# Shaping a minibinder against a bacterial glutaredoxin

The starting design is a helical, 92-residue minibinder lying across the strands and a neighbouring helix of a glutaredoxin family protein from an Actinomycetota bacterium. Every structure and outcome here is computed, not measured.

Target: MGTTPPVTVYSLTTCGWSRKAKDYFRQRGIEAFVIEYDTAGPALQQKMSAEMRKEGADGFPFVRIGGRVVKGYDPAAYDRLLRGA

Starting design: PASALGANPAADRFIEKMIRAVELALRGEDAERPAERVLGRRFARRFIREIRRLRRRGISLREAMRIVAELMGDGPVLSAALEEYLERRRRQ

The two are predicted to dock like this:
């Protein structure tokens, strides 16, 4: 309790996989920094796109757990990174 | 306050929780639980220690939030979201 690393989720409101990722963290009581790309303003979208390109990602969800990036909805990877925190 | 929520309300709510934690720390009040909710225990302790050290120099909320962004490894995105949030709050 209280050992969870910071979690960020870049999401699309129209993406079922993004919804699953958000649900994953909500169901576990984890306060994630969730940003909906498709409703963000242009400046914020530019920053999000730049970060994703740097990590080799081109789709959603894009998840960061304690500095480690998981591309796509991958709850097994989320589980491993949350345990290793 | 909550009235500053925009088109990305989840991000704005996270930013509001972070701002609350920062304000408590800047005032020298107990910020541990609020900071843990958004940063986790390890990073929250680092954050609180650094802010308490710097508050003696009179740092601003914006300067403290840049430190948060660096700790999260998400500086450009968090900073941009923060600026959009603060701009909306200023307009009301």

Residues belong to the binder unless assigned to the target. Ala7, Asn8 and Ala11 hydrogen-bond along the target's Val34 to Thr39 stretch. Phe14, Met72 and Leu78 gather around target Phe33, Lys17 pairs with target Glu31, and Val77 nestles against target Tyr10, Lys47 and Met48. Each round alters the incumbent, the best design so far.

## The opening loop and helix 1

Are Ala7Pro, Asn8His, Lys17Leu and Arg41Leu together likely to harm binding? Yes, they are predicted to, and the starting design stays. In the opening loop, His8 trades asparagine's hydrogen bond to the target's Glu36 backbone for contacts at target Thr39 and Ala40. Uncharged Leu17 cannot form a salt bridge with target Glu31, though Arg13 steps in. Pro7 keeps its backbone bond, while Leu41 only grazes target Thr3. The new contacts apparently fail to repay the losses.

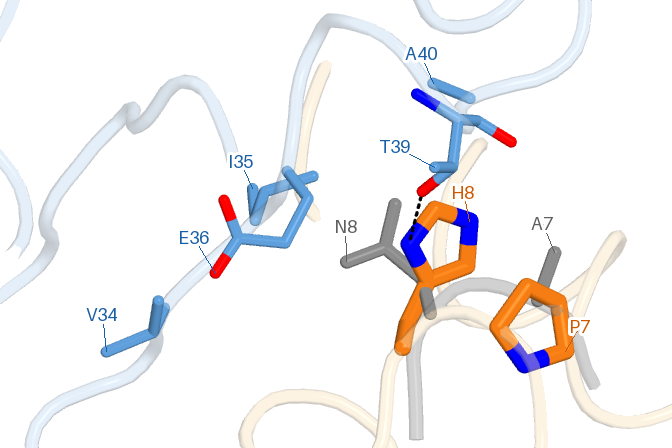
Asn8His and Ala7Pro near target Glu36 and Thr39, with old side chains gray, new ones orange and target residues blue. Throughout, dashed lines are the polar contacts of just the one model drawn; the text counts only contacts that most of the models share.

Compare the Phe14Met, Gly40Arg variant with the incumbent: which binds more tightly? The incumbent is predicted to, by far. Phe14 in helix 1 covers target Ala32 and Phe33, and Gly40 sits in a loop skimming target Thr4. That loop may need glycine's flexibility, but the variant cannot be placed reliably, so the cause is unknown.

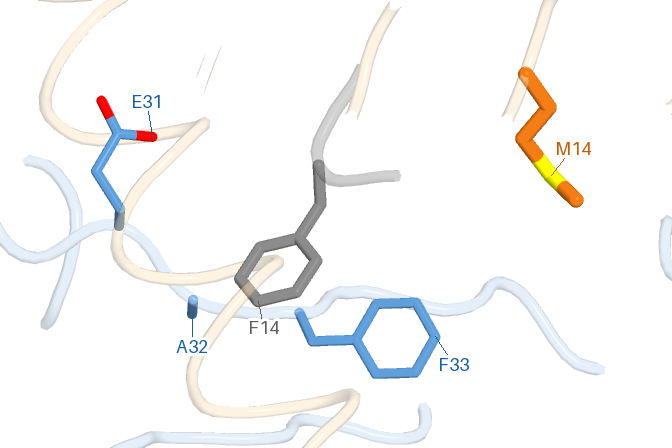
Phe14Met, laid onto the earlier pose, beside target Ala32 and Phe33.

Are Phe14Lys and Phe43Arg likely to strengthen binding? Yes, the prediction improves, and both are carried forward. Lys14 still lies against target Phe33 and adds a hydrogen bond to the target's Glu31 backbone; a hydrocarbon stem with a polar tip may suit this border between aromatic and acidic residues. Arg43 in helix 3 keeps the contact with target Pro6. Elsewhere, Met18 reaches target Phe33 and Glu84 bonds to the target's Gly41 backbone.

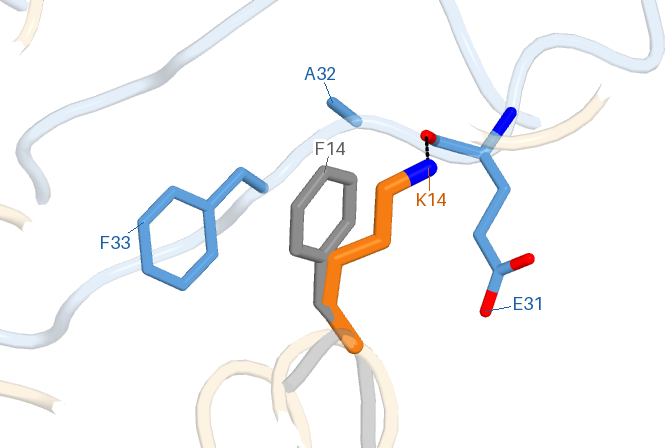
Phe14Lys beside target Glu31, Ala32 and Phe33.

## Helix 5 and the flanking loops

True or false: the Ala11Ser, Lys17Phe, Leu78Ile, Glu84Lys variant binds less tightly than the incumbent. True, it is predicted to bind far less tightly, with no dependable placement. Phe17 cannot keep the salt bridge to target Glu31, and Lys84 reverses a charge near the start of a target helix, where acidic groups are often welcome. The subtler changes affect contacts with target Ile35 and Phe33 and could also contribute.

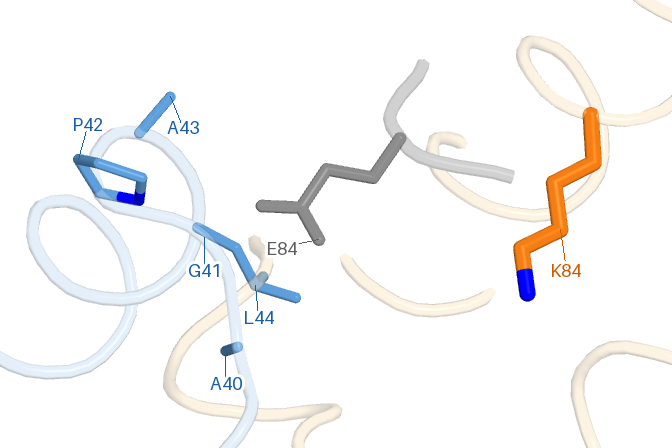
Glu84Lys, laid onto the earlier pose, near target Gly41 and Leu44.

If Asp74Asn and Leu78Ala were made, would binding suffer? Yes, predicted binding suffers badly, and the pose becomes uncertain. The incumbent's loop residue Asp74 hydrogen-bonds to target Thr8 and pairs with target Arg64, though it also lies near the like-charged target Glu51. Neutralizing it could cut either way. Shortening Leu78 in helix 5 probably takes hydrophobic cover from target Phe33.

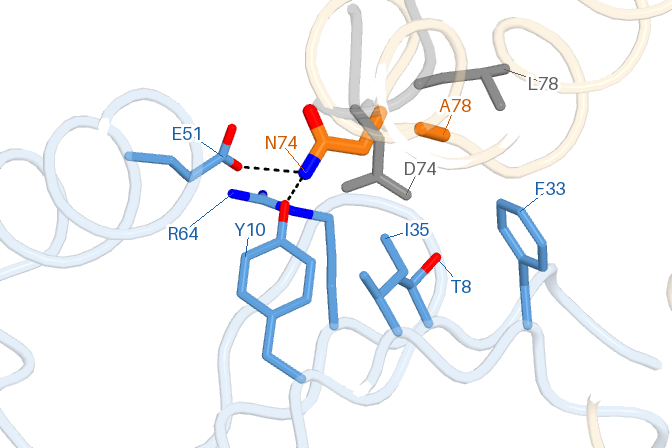
Asp74Asn and Leu78Ala with target Thr8, Phe33, Glu51 and Arg64.

How do Lys17Met and Ala81Leu affect this binder? The variant is expected to fall far short of the incumbent, and it finds no convincing position. Methionine gives up the charge that pairs with target Glu31. Ala81 already touches target Leu44, so leucine may be too bulky there.

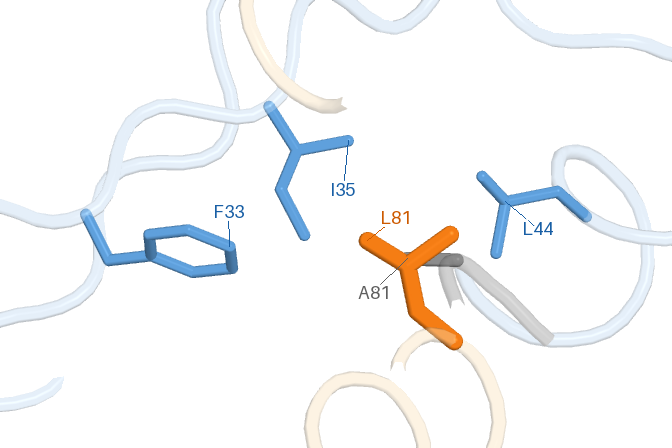
Ala81Leu near target Phe33, Ile35 and Leu44.

Are Leu39Val and Gly40Glu likely to be harmful? Yes, the computed loss is large, and no trustworthy pose emerges. The original residues only brush the target's N-terminal loop, so contacts do not explain this. A branched valine ending helix 2, or the loss of glycine just beyond it, might strain the binder's own fold.

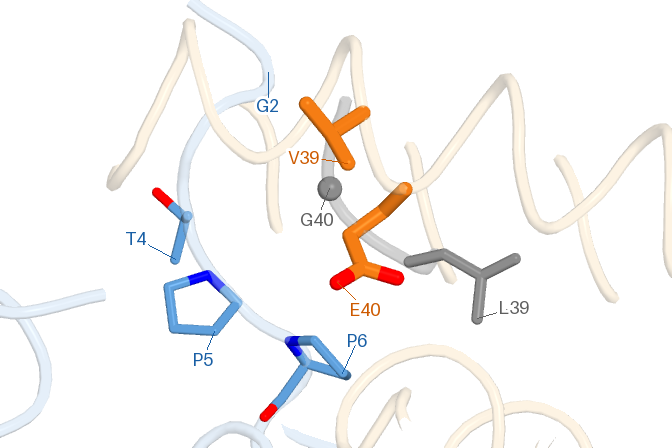
Leu39Val and Gly40Glu, laid onto the earlier pose, near target Thr4 and Pro6.

Which binds more tightly, the incumbent or a variant with Lys14His, Ala69Phe, Asp74Asn and Pro76Glu? The variant is predicted to, and it becomes the incumbent. Glu76 in helix 5 turns simple contact with target Lys47 into a salt bridge. Asn74 gives up the bonds to target Thr8 and Arg64 but meets target Glu51 without charge repulsion. His14 loses lysine's hydrogen bond yet stays against target Glu31 and Phe33, while Phe69 hardly reaches the target. Since Asn74 is tolerated here, Leu78Ala looks the likelier cause of their earlier joint failure.

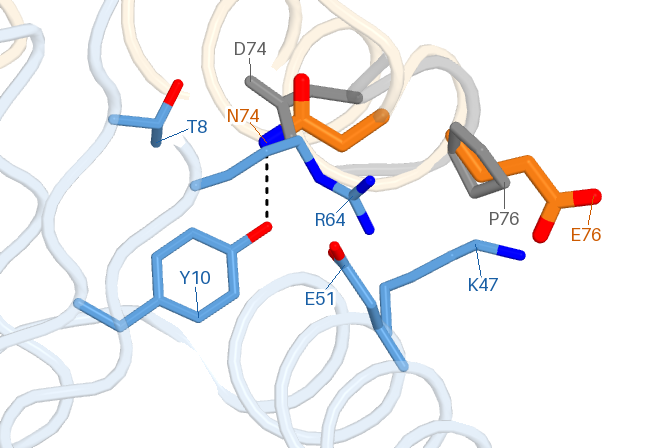
Asp74Asn and Pro76Glu with target Lys47, Glu51 and Arg64.

## The target's Thr39 and Pro6 loops

Are Ala7Ser, Asn8Ala, Met72Ser and Asn74Gly likely to strengthen binding? No, they greatly weaken it in the model. Positions 7 and 8 lose their hydrogen bonds to target Thr39 and Glu36, and Gly74 lets go of target Glu51. In helix 4, serine seems too short and polar to span target Pro6 and Phe33 as Met72 does.

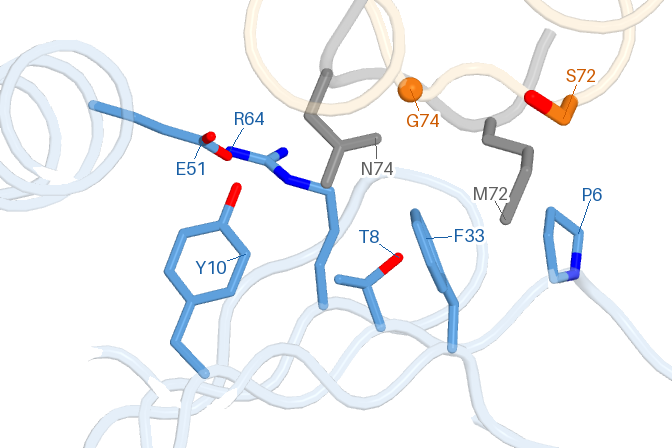
Met72Ser and Asn74Gly near target Pro6, Phe33 and Glu51.

True or false: the Ala7Glu, Met18Ile, Arg43Glu variant binds less tightly than the incumbent. False; it is predicted to bind more tightly, and all three changes are kept. Glu7 adds a backbone-to-backbone hydrogen bond with target Thr39, and Ile18 maintains hydrophobic contact with target Phe33, though Ala11 loses its own. Glu43 largely withdraws from target Pro6. A better-seated opening loop is plausible, but no change is tested alone.

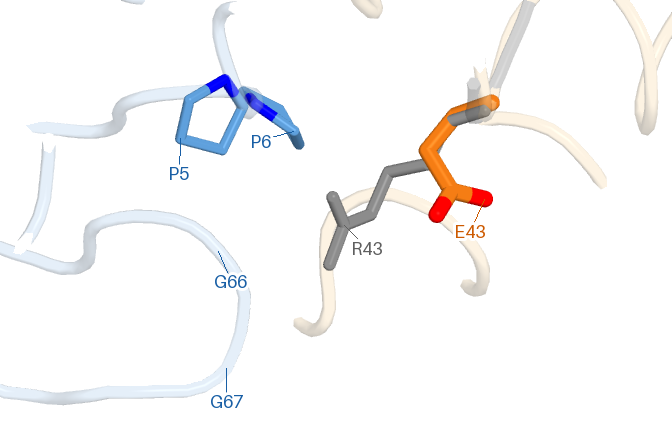
Arg43Glu near target Pro6 and Gly66.

Would binding suffer with Leu5Thr, Leu39Lys, Glu43Leu and Leu78Arg? Yes, severely, according to the prediction, which leaves the binder's placement unresolved. The first three positions have only glancing contacts, whereas Leu78 rests on target Phe33. Arginine there may bury a charge in a hydrophobic patch, though Lys39 could also disturb helix 2.

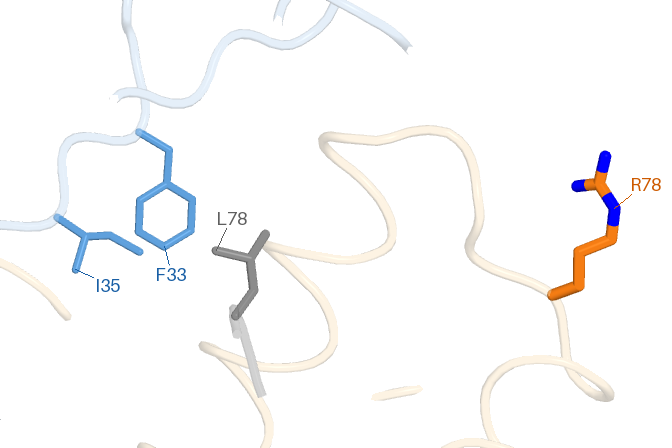
Leu78Arg, laid onto the earlier pose, beside target Phe33 and Ile35.

## The strand edge and the Tyr10 patch

How does a variant with Leu5Glu, Glu7Ser, Asn8Ser and Ile18Met compare with the incumbent? It is expected to do much worse. The serines lose the hydrogen bonds to target Thr39 and Glu36, and Ala10 and Ala11 lose their hold on target Val34 and Ile35. Glu5 makes no lasting contact. Met18 still meets target Phe33, as in earlier incumbents, which points toward the loop changes.

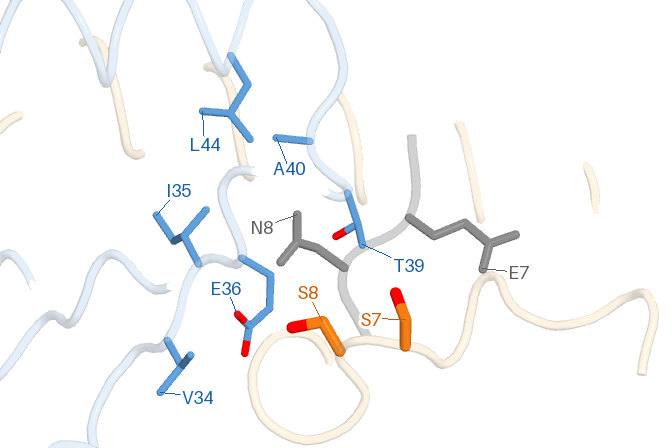
Asn8Ser and Glu7Ser near target Val34, Glu36 and Thr39.

Are Ser3Asn, Glu7Tyr, Asn8His and Arg37Tyr likely to harm binding? Yes, the predicted harm is large. Tyr7 leans on target Ile35 instead of bonding to target Thr39, His8 misses the target's Glu36 backbone, and Ala11 loses its bond to target Val34. Positions 3 and 37 shed only faint contacts. The rings at 7 and 8 may push the loop out of alignment with the target strand.

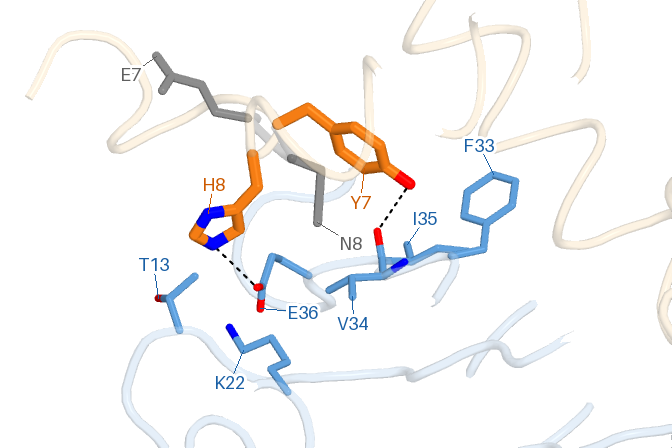
Asn8His and Glu7Tyr near target Ile35 and Glu36, with the old binder laid onto the new pose.

Are Gly6Phe, Lys17Phe, Val77Ser and Glu84Arg likely to strengthen binding? No, modelled binding is far weaker, with no credible pose. Serine probably fills Val77's niche by target Tyr10 and Met48 poorly. The round also removes Lys17's charge, reverses Glu84's and takes a flexible glycine from the opening loop, so blame cannot be apportioned.

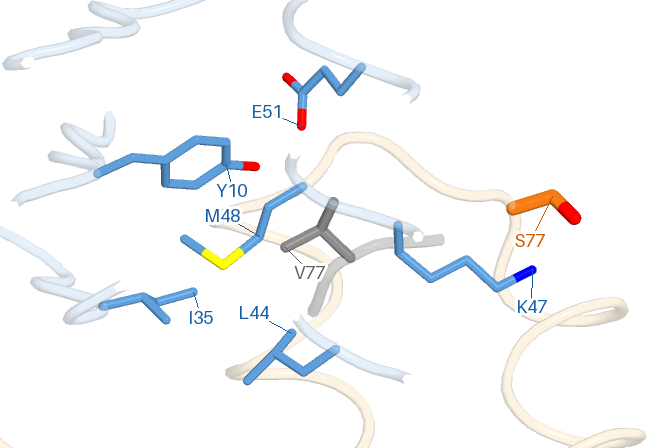
Val77Ser, laid onto the earlier pose, among target Tyr10, Lys47 and Met48.

True or false: Glu7Tyr, Ala10Phe and Leu71Val together loosen binding. True, and by a wide predicted margin. Tyr7 loses the backbone bonds to target Thr39, and Val71 loses a marginal contact with target Pro6. Phe10 merely skims target Val34 where alanine sits snugly, suggesting that helix 1 needs a small side chain here to approach closely.

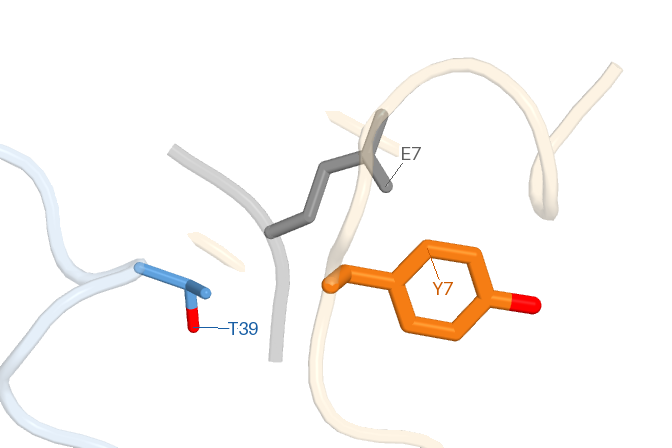
Glu7Tyr with target Thr39.

If Gly6Ser, Glu43Asp and Val77Ile were made, would binding suffer? Yes, it is predicted to drop sharply. Ile77 stays in its niche, exchanging target Glu51 for target Leu44, while Ser6 and Asp43 lose light contacts. Farther off, Glu7 loses its backbone-to-backbone bond, His14 leaves target Glu31 and Ile18 leaves target Phe33. These modest changes may shift the whole binder.

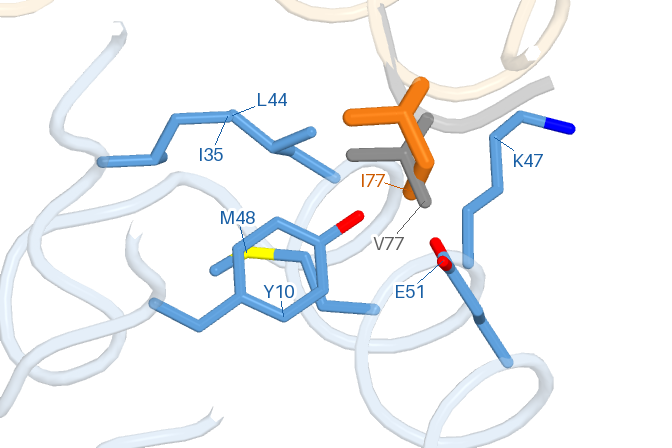
Val77Ile among target Tyr10, Leu44, Lys47 and Met48.

## What this target wants

The best design comes from the Ala7Glu, Met18Ile, Arg43Glu round and is predicted to bind far better than the start. Altogether it carries Ala7Glu, Phe14His, Met18Ile, Phe43Glu, Ala69Phe, Asp74Asn and Pro76Glu.

Final design: PASALGENPAADRHIEKIIRAVELALRGEDAERPAERVLGRREARRFIREIRRLRRRGISLREAMRIVFELMGNGEVLSAALEEYLERRRRQ

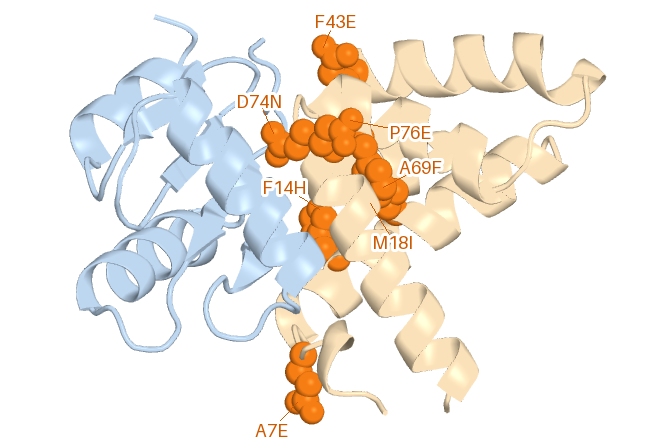
The final complex, with the target pale blue, the binder pale orange and side chains that differ from the start as orange spheres.

The predictions favor hydrogen bonds along the target's backbone: Glu7 to target Thr39, Asn8 to target Glu36 and Ala11 to target Val34, with a small Ala10 alongside. They favor enclosing target Phe33 with hydrophobic Ile15, Ile18, Met72 and Leu78, bordered by the more polar His14. On helix 5, they favor compact Val77 by target Tyr10 and Met48, and alanines at 80 and 81 against target Leu44.

Around the rim, the favored design pairs Lys17 with target Glu31 and Glu76 with target Lys47. Glu84 bonds to the target's Gly41 backbone, and in the final model neutral Asn74 bonds to target Thr8.

The predictions discourage replacing Asn8, Lys17, Val77, Leu78 or the glycines at 6 and 40, placing tyrosine at 7, adding bulk at 10 or 81, and making 84 positive. Because every round combines changes, these preferences remain inferences about the individual positions.